# Antibody Fv variants against PTS galactitol transporter subunit IIB

Target, PTS galactitol transporter subunit IIB: MKTIIVACGGGIATSATTATKINGRLDDMGLSGKAKAEAVDIKSLDMFMNTADLYVSVTPMARGQQEYPIPTVSGIPFLTGIGADQAMQQIVELLKLK

Starting Fv: VH: QVQLVQSGAEVKKPGASVKVSCKGSGYTFTYTEIHWVRQAPGQRLEWIGEIFPLTGKTKYNQKFKGRVTLTVDISASTAYMELSSLRSEDTAVYYCARLEFEPYWYQIFAIWGQGTLVTVSS VL: DVVMTQSPLSLPVTPGEPASISCRSSQSLDTDYGYTQLNWYLQKPGQSPQLLIYGVPYLDSGVPDRFSGSGSGTDFTLKISRVEAEDVGVYYCMQMSRYPPTFGQGTKVEIK

Co-folded model of the target and the binder:
Amino acid sequence: MKTIIVACGGGIATSATTATKINGRLDDMGLSGKAKAEAVDIKSLDMFMNTADLYVSVTPMARGQQEYPIPTVSGIPFLTGIGADQAMQQIVELLKLK
Amino acid sequence: QVQLVQSGAEVKKPGASVKVSCKGSGYTFTYTEIHWVRQAPGQRLEWIGEIFPLTGKTKYNQKFKGRVTLTVDISASTAYMELSSLRSEDTAVYYCARLEFEPYWYQIFAIWGQGTLVTVSS
Amino acid sequence: DVVMTQSPLSLPVTPGEPASISCRSSQSLDTDYGYTQLNWYLQKPGQSPQLLIYGVPYLDSGVPDRFSGSGSGTDFTLKISRVEAEDVGVYYCMQMSRYPPTFGQGTKVEIK
């Protein structure tokens, strides 16, 4: 079971919404037994970097600002509805779920 | 190196259809959304729709309700936009653009096709 | 759909002088998570649109620092601190914060 953590600088509610949308897409793809998304508090993010498999960030970053020790993708497409299929496929590939 | 190359200009009569191609090279075509945008002479850019090549899943601007169809041929690394029931108002330059994430968070169209002029006249 | 309104629509400039373009949205582009996706494009004569600025203030790679973007909510501004001849063309703001993506009318910048 792969663990996807989701965090947002603005609070846990947005992270929970994003995690729910990712889990819904995992279900639609038949992958709910292989991965699960969970919202975490951004202030606790460092605590999860050693145990999580992928980080979905809902905190805007410009080029060159920060890199994390695990694969990281934007959660914004899941909130706007733009680019969500591309972002979800990127998650599937980074986690090697197929 | 990364390129989107579109088919040539077309002249059509009202009521006809047009199919514009957009061939991607220099990147993994199947994993990147292709978006379509048009520009009538002297007018703003208009978003037409998007397609995800791997799944063929599409979304369309409601303005083009039922007149636009986006498809892909993965083996040819080519996206297609077909617009039917053409009107003089559809005279425009049609662009494909690929969706990019810069670096991971902002969504941009940094790579565009060269544009395809479609002229609709009687 | 979010309507994007630019002003002015035509902007004749003298080289070396500043230019400023306004872009206003029909609804706020800000989100609860602090994410605003307002981009600026330049379309030079006979060319495809070229990305200048993304996410309100961030310059795309290779864009000169005489360009700057600012704003929030419904009001956004592109500034050119000192216009050069190569800056002529039509400038578009574009929002991607709300579905579907929408563009402004364009501002034609030309040398007078």

The site spanned helical target residues between I76 and E93, strand residues including S57, V58, T72 and S74, and the loops T59 to R63 and G81 to G83. Heavy-chain CDR-H1 and CDR-H2 faced the target's D85 to E93 segment, CDR-H3 reached across to the strands, and the light-chain loops lay near target P60, I76 and I82.

None of these binders was made or assayed; all structures and binding effects were computed. Each round edited the best design so far, termed the working design. Numbering is sequential along each chain and follows no antibody scheme.

## Round 1: heavy-chain L99T and light-chain Y33L

Heavy-chain L to T at position 99 with light-chain Y to L at position 33 was predicted to make a far looser binder than the starting design. The leucine's backbone had hydrogen-bonded to target Q86, and the tyrosine had rested against target C8, T14, V58, I76 and L79. The variant could not be placed reliably, so its contacts were unknown and neither edit could be singled out.

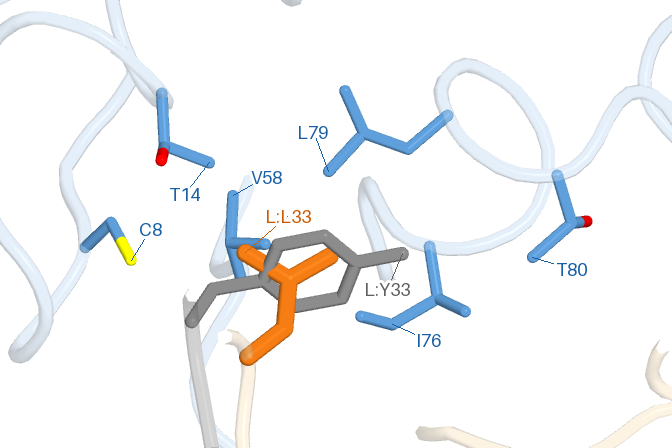
Light-chain Y to L at position 33 near target V58, I76 and L79, with the old side chain gray, the new one orange and target residues blue. In every panel, a dashed line is a polar contact in that particular model; the description keeps to bonds found in a majority of the models.

## Round 2: heavy-chain Y31D and F52R

The binder bearing heavy-chain Y to D at position 31 and F to R at position 52 was predicted to underperform the working design severely. The tyrosine had hydrogen-bonded to target E93, and the phenylalanine had covered target D85, Q86 and Q89. No dependable binding geometry emerged. Losing both rings and bringing an acid near target E93 were plausible causes.

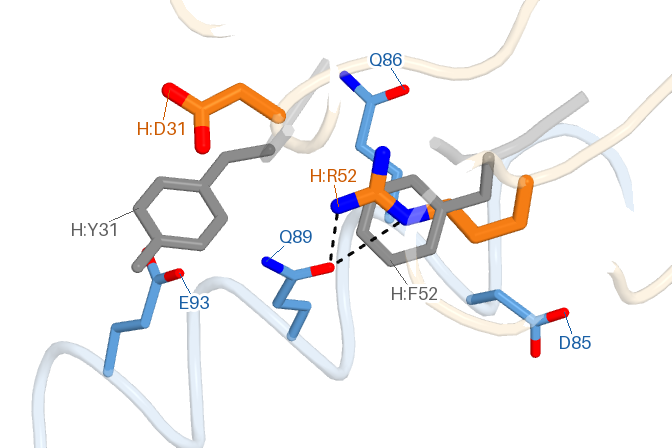
Heavy-chain Y to D at position 31 and F to R at position 52, with target D85, Q86, Q89 and E93.

## Round 3: heavy-chain L54S

Heavy-chain L to S at position 54 probably made no real difference to predicted affinity. Leucine had leaned on target Q89, which serine only grazed, and the salt bridge from heavy-chain E102 to target R63 disappeared. Neither interaction seemed essential, but the working design stood.

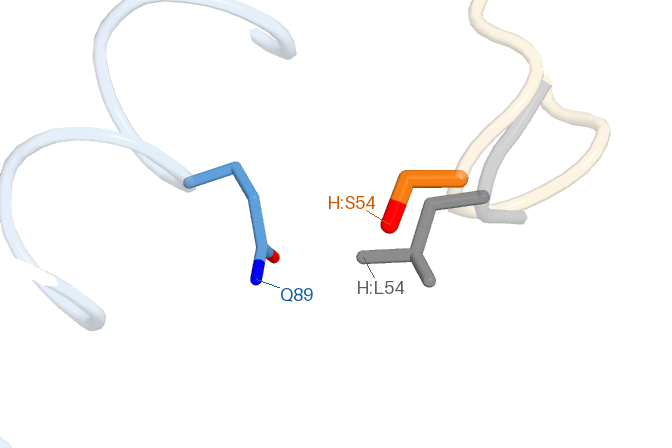
Heavy-chain L to S at position 54, with target Q89.

## Round 4: heavy-chain Y106F and light-chain Y35F

With Y to F at both heavy-chain position 106 and light-chain position 35, modelled binding appeared unaffected. The heavy-chain ring met target P60 more fully, while the light-chain ring stayed against target P60 and I76. Both hydroxyls thus seemed dispensable on this nonpolar patch. The edits were not retained.

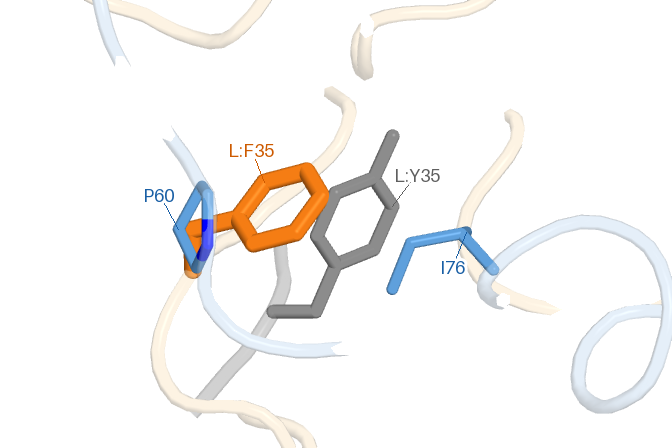
Light-chain Y to F at position 35, with target P60 and I76.

## Round 5: light-chain Y33S

The variant with light-chain Y to S at position 33 showed no predicted gain or loss and was set aside. Serine exchanged the ring's broad packing for a hydrogen bond to the backbone of target V58, which may have compensated. Removal of this ring was therefore unlikely to explain round 1 by itself.

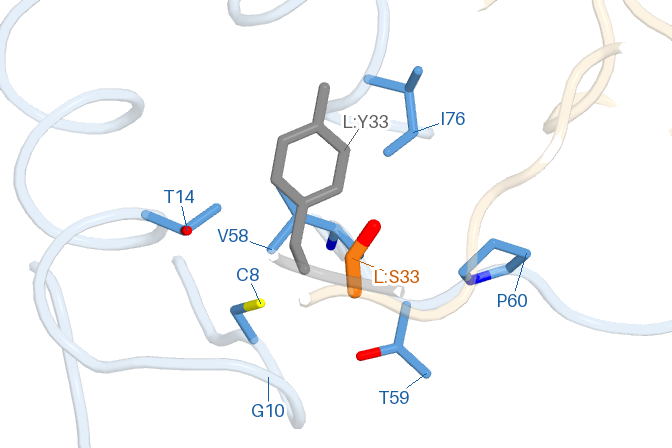
Light-chain Y to S at position 33, with target C8, T14, V58 and I76.

## Round 6: heavy-chain W105I and light-chain Y33D

Heavy-chain W to I at position 105 with light-chain Y to D at position 33 was expected to make the binder looser. Tryptophan had spanned target S57, M61, T72 and S74, whereas isoleucine sat on target V58, T59, P60 and I76. Aspartate kept only the tyrosine's packing on target L79. Isoleucine's shorter reach or a charge beside nonpolar surface could have been responsible.

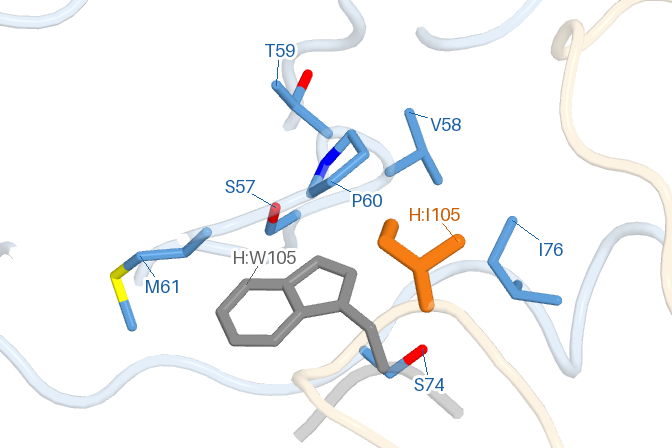
Heavy-chain W to I at position 105, with target S57, P60, M61, S74 and I76.

## Round 7: heavy-chain L99N

The binder bearing heavy-chain L to N at position 99 was predicted to perform like the working design, which was retained. The backbone hydrogen bond to target Q86 was lost. New contacts elsewhere, including a hydrogen bond from heavy-chain E33 to the backbone of target G83, may have offset this.

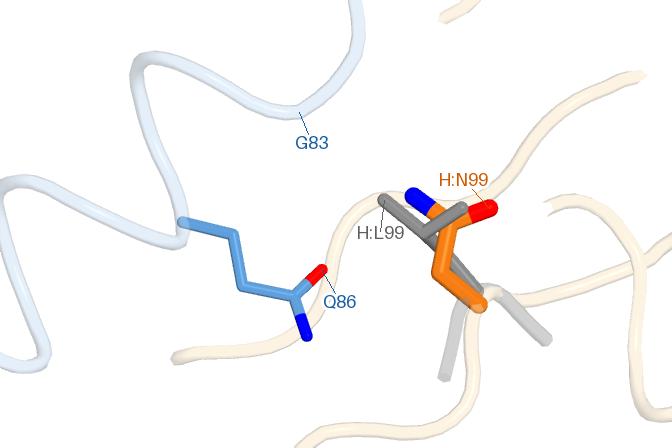
Heavy-chain L to N at position 99, with target G83 and Q86.

## Round 8: heavy-chain K59S and W105M

For heavy-chain K to S at position 59 and W to M at position 105, the prediction was no real change in affinity. Serine gave up lysine's hydrogen bond to the backbone of target G81. Methionine preserved packing on target S57, M61 and S74, suggesting that a long, flexible nonpolar chain could stand in for tryptophan. Neither edit was kept.

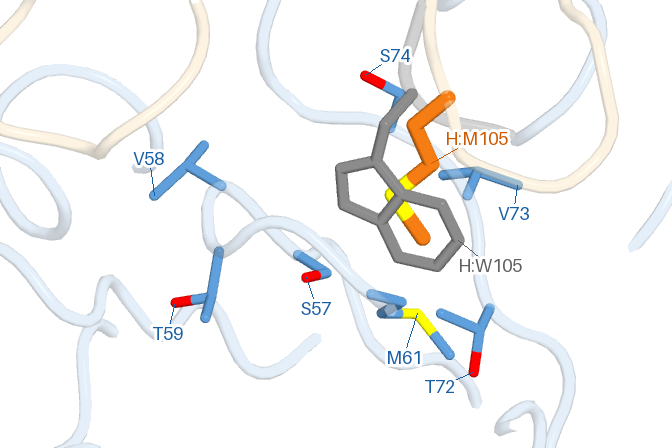
Heavy-chain W to M at position 105, with target S57, M61, V73 and S74.

## Round 9: light-chain S97T and R98Q

In the presence of light-chain S to T at position 97 and R to Q at position 98, modelled binding appeared enhanced, and both edits entered the working design. The new residues only brushed target I82, much as the old ones had skirted the interface. Nearby, light-chain Y99 settled against target G81, while heavy-chain K59 lost its hydrogen bond there. These small shifts did not clearly explain the gain.

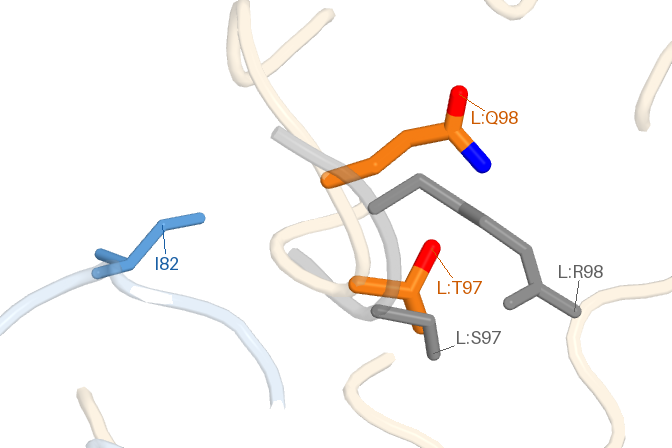
Light-chain S to T at position 97 and R to Q at position 98, with target I82.

## Round 10: heavy-chain T32Y and light-chain Q37N

The variant with heavy-chain T to Y at position 32 and light-chain Q to N at position 37 was predicted to bind better and became the working design. Tyrosine lay against target Q86, which threonine had scarcely reached, while the shorter asparagine lost a glancing contact with target I76. Heavy-chain F101 also gained packing on target G83. Fuller coverage around target Q86 was a plausible cause, although the edits were not separated.

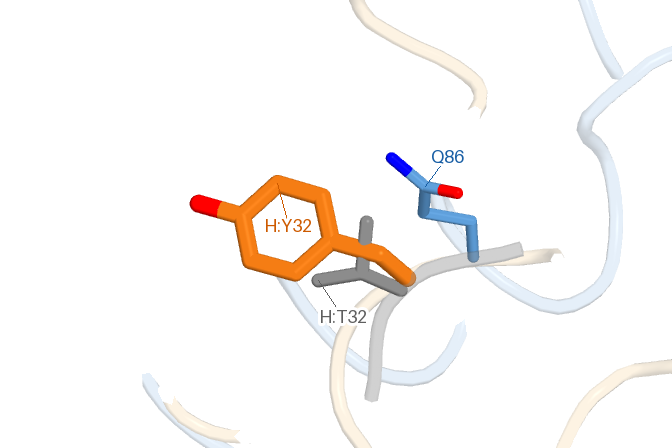
Heavy-chain T to Y at position 32, with target Q86.

## Round 11: heavy-chain Y104S and light-chain Y58L

Heavy-chain Y to S at position 104 with light-chain Y to L at position 58 was predicted to leave the binder neither tighter nor looser. Neither tyrosine had engaged the target consistently, and their replacements merely skimmed target S74 and R63, respectively. The edits were not carried forward.

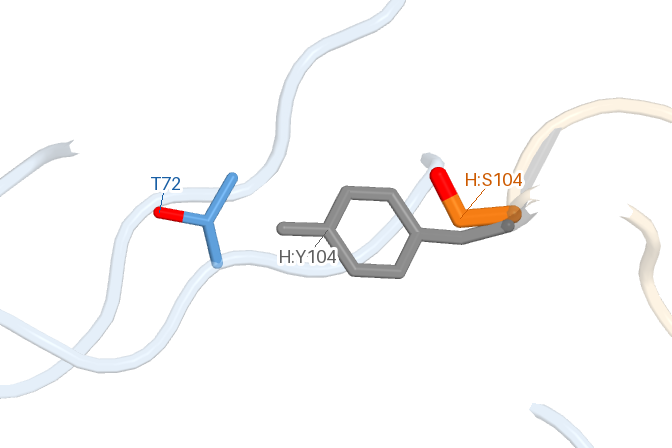
Heavy-chain Y to S at position 104, with target T72.

## Round 12: heavy-chain F101W

The binder bearing heavy-chain F to W at position 101 underperformed the working design in the predictions and was dropped. Phenylalanine had fitted against target P77, G83, Q86 and A87, of which tryptophan retained only Q86 and A87. The larger ring was probably too bulky to seat in the same way.

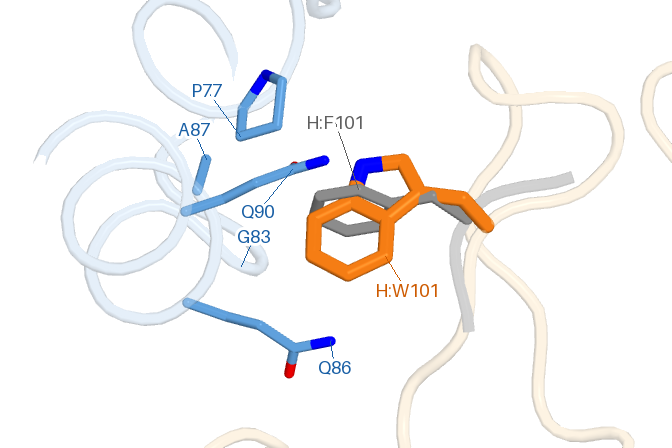
Heavy-chain F to W at position 101, with target P77, G83, Q86 and A87.

## Round 13: heavy-chain Q107I and light-chain Q98R

Heavy-chain Q to I at position 107 with light-chain Q to R at position 98 probably left computed affinity unchanged. Isoleucine firmed up glutamine's marginal contacts with nonpolar target P77 and I82, but light-chain Y99 lost its hold on target G81, so the effects may have cancelled. The working design kept both glutamines.

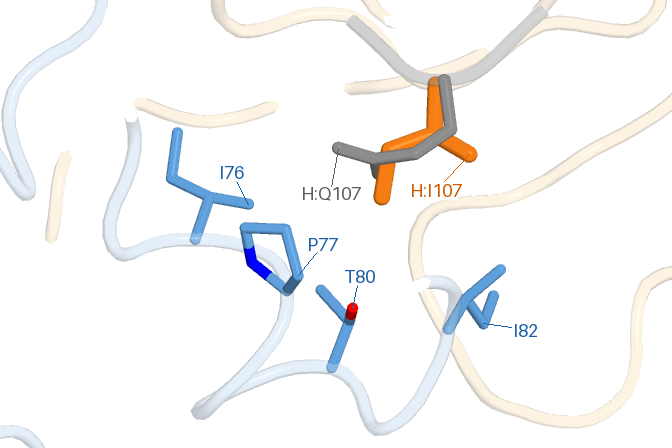
Heavy-chain Q to I at position 107, with target I76, P77, T80 and I82.

## Round 14: heavy-chain F52N and light-chain G34M

With heavy-chain F to N at position 52 and light-chain G to M at position 34, modelled binding appeared diminished, and the pair was discarded. Asparagine hardly reached target D85, Q86 and Q89, which the ring had covered. Methionine added packing on target G9 and hydrogen bonds formed elsewhere, apparently without compensating. The lost ring was a likely contributor, though it was not tested alone.

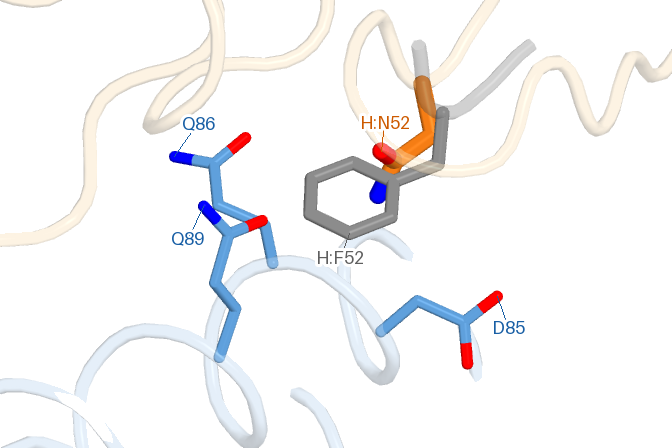
Heavy-chain F to N at position 52, with target D85, Q86 and Q89.

## Round 15: heavy-chain Y32H and L54G

The variant with heavy-chain Y to H at position 32 and L to G at position 54 brought no predicted gain or loss and was not adopted. Histidine maintained the packing on target Q86 and added a hydrogen bond to it. Glycine relinquished target Q89, again suggesting that the leucine contributed little.

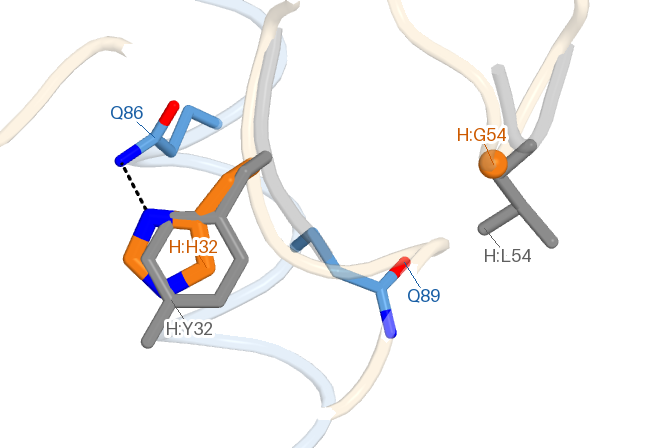
Heavy-chain Y to H at position 32 and L to G at position 54, with target Q86 and Q89.

## Round 16: heavy-chain L99Q

Heavy-chain L to Q at position 99 was predicted to make a far looser binder and was rejected. Glutamine kept the backbone hydrogen bond to target Q86 and also bonded to it through its side chain, so the contacts did not explain the loss. Polarity alone was an unlikely cause, because asparagine had been tolerated, albeit in an earlier working design.

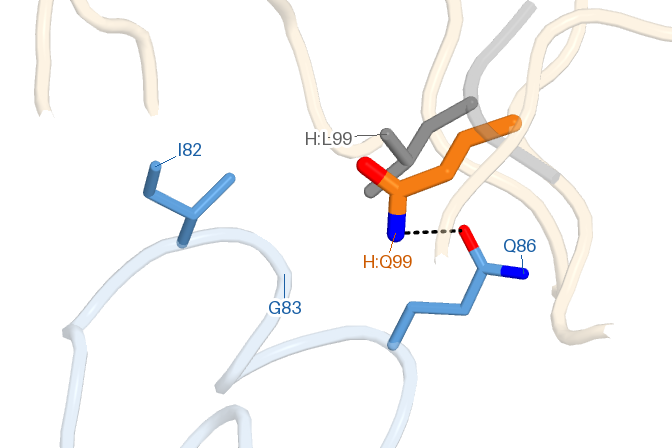
Heavy-chain L to Q at position 99, with target I82, G83 and Q86.

## Round 17: heavy-chain Y104L

The binder bearing heavy-chain Y to L at position 104 was predicted to outperform the working design and replaced it. Tyrosine had made no lasting contact, whereas leucine rested on target T72. A medium-sized aliphatic chain may have suited the threonine's methyl group better than either the bulky ring or the small serine of round 11.

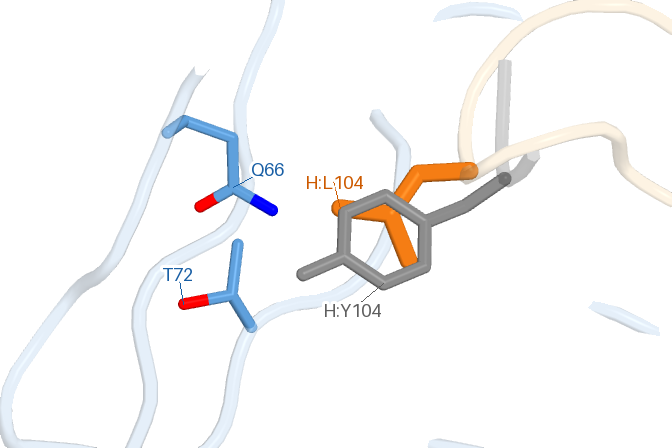
Heavy-chain Y to L at position 104, with target Q66 and T72.

## Round 18: heavy-chain K57N and L99S

For heavy-chain K to N at position 57 and L to S at position 99, the prediction was a probable loss in affinity, and neither was kept. Asparagine removed a positive charge near target R25 but reduced the salt bridge with target D85 to a hydrogen bond. Serine retained the backbone bond to target Q86, yet both it and heavy-chain Y32 ceased to pack there. Either edit could have been responsible.

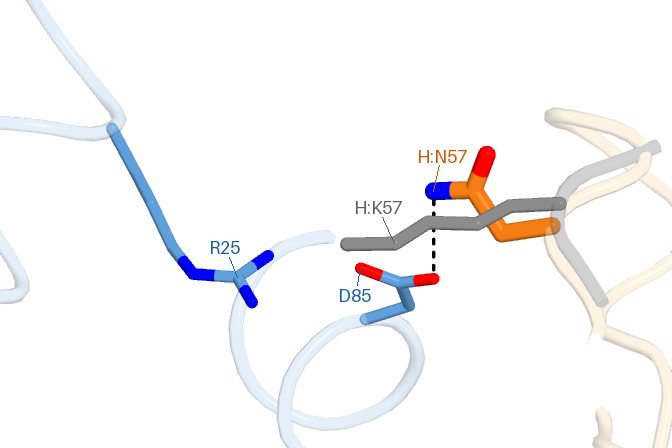
Heavy-chain K to N at position 57, with target R25 and D85.

## The final design and the target's preferences

The round 17 variant ranked highest, with a confidently modelled interface and far better predicted binding than the start. It carried heavy-chain Y32 and L104 and light-chain N37, T97 and Q98.

Final Fv: VH: QVQLVQSGAEVKKPGASVKVSCKGSGYTFTYYEIHWVRQAPGQRLEWIGEIFPLTGKTKYNQKFKGRVTLTVDISASTAYMELSSLRSEDTAVYYCARLEFEPLWYQIFAIWGQGTLVTVSS VL: DVVMTQSPLSLPVTPGEPASISCRSSQSLDTDYGYTNLNWYLQKPGQSPQLLIYGVPYLDSGVPDRFSGSGSGTDFTLKISRVEAEDVGVYYCMQMTQYPPTFGQGTKVEIK

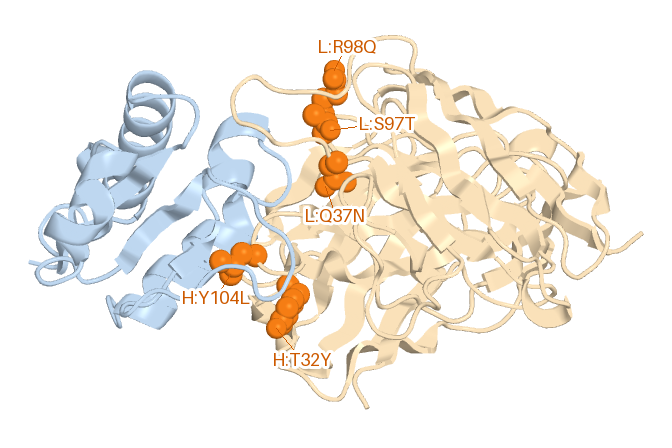
The final complex, with the target pale blue, the binder pale orange and side chains that differ from the start as orange spheres.

The predictions favored close packing around target Q86, supplied by heavy-chain F52, F101, L99 and a ring at position 32, either tyrosine or histidine. Alongside, heavy-chain K57 paired with target D85 and heavy-chain Y31 with target E93. Over the strands, they favored leucine at heavy-chain position 104 and a long nonpolar residue, tryptophan or methionine, at 105. A ring at light-chain position 35 covered target P60 and I76, and light-chain M96 and Y99 covered target I82. Heavy-chain position 54 and light-chain position 33 both tolerated serine.

The clearest residues to avoid were glutamine at heavy-chain position 99 and tryptophan at 101. On the weaker evidence of paired edits, the predictions also disfavored polar replacements for heavy-chain Y31 and F52, loss of heavy-chain K57, serine or threonine at heavy-chain position 99, isoleucine at 105, and aspartate or leucine at light-chain position 33. Overall, they favored well-fitted packing over added bulk or extra hydrogen bonds.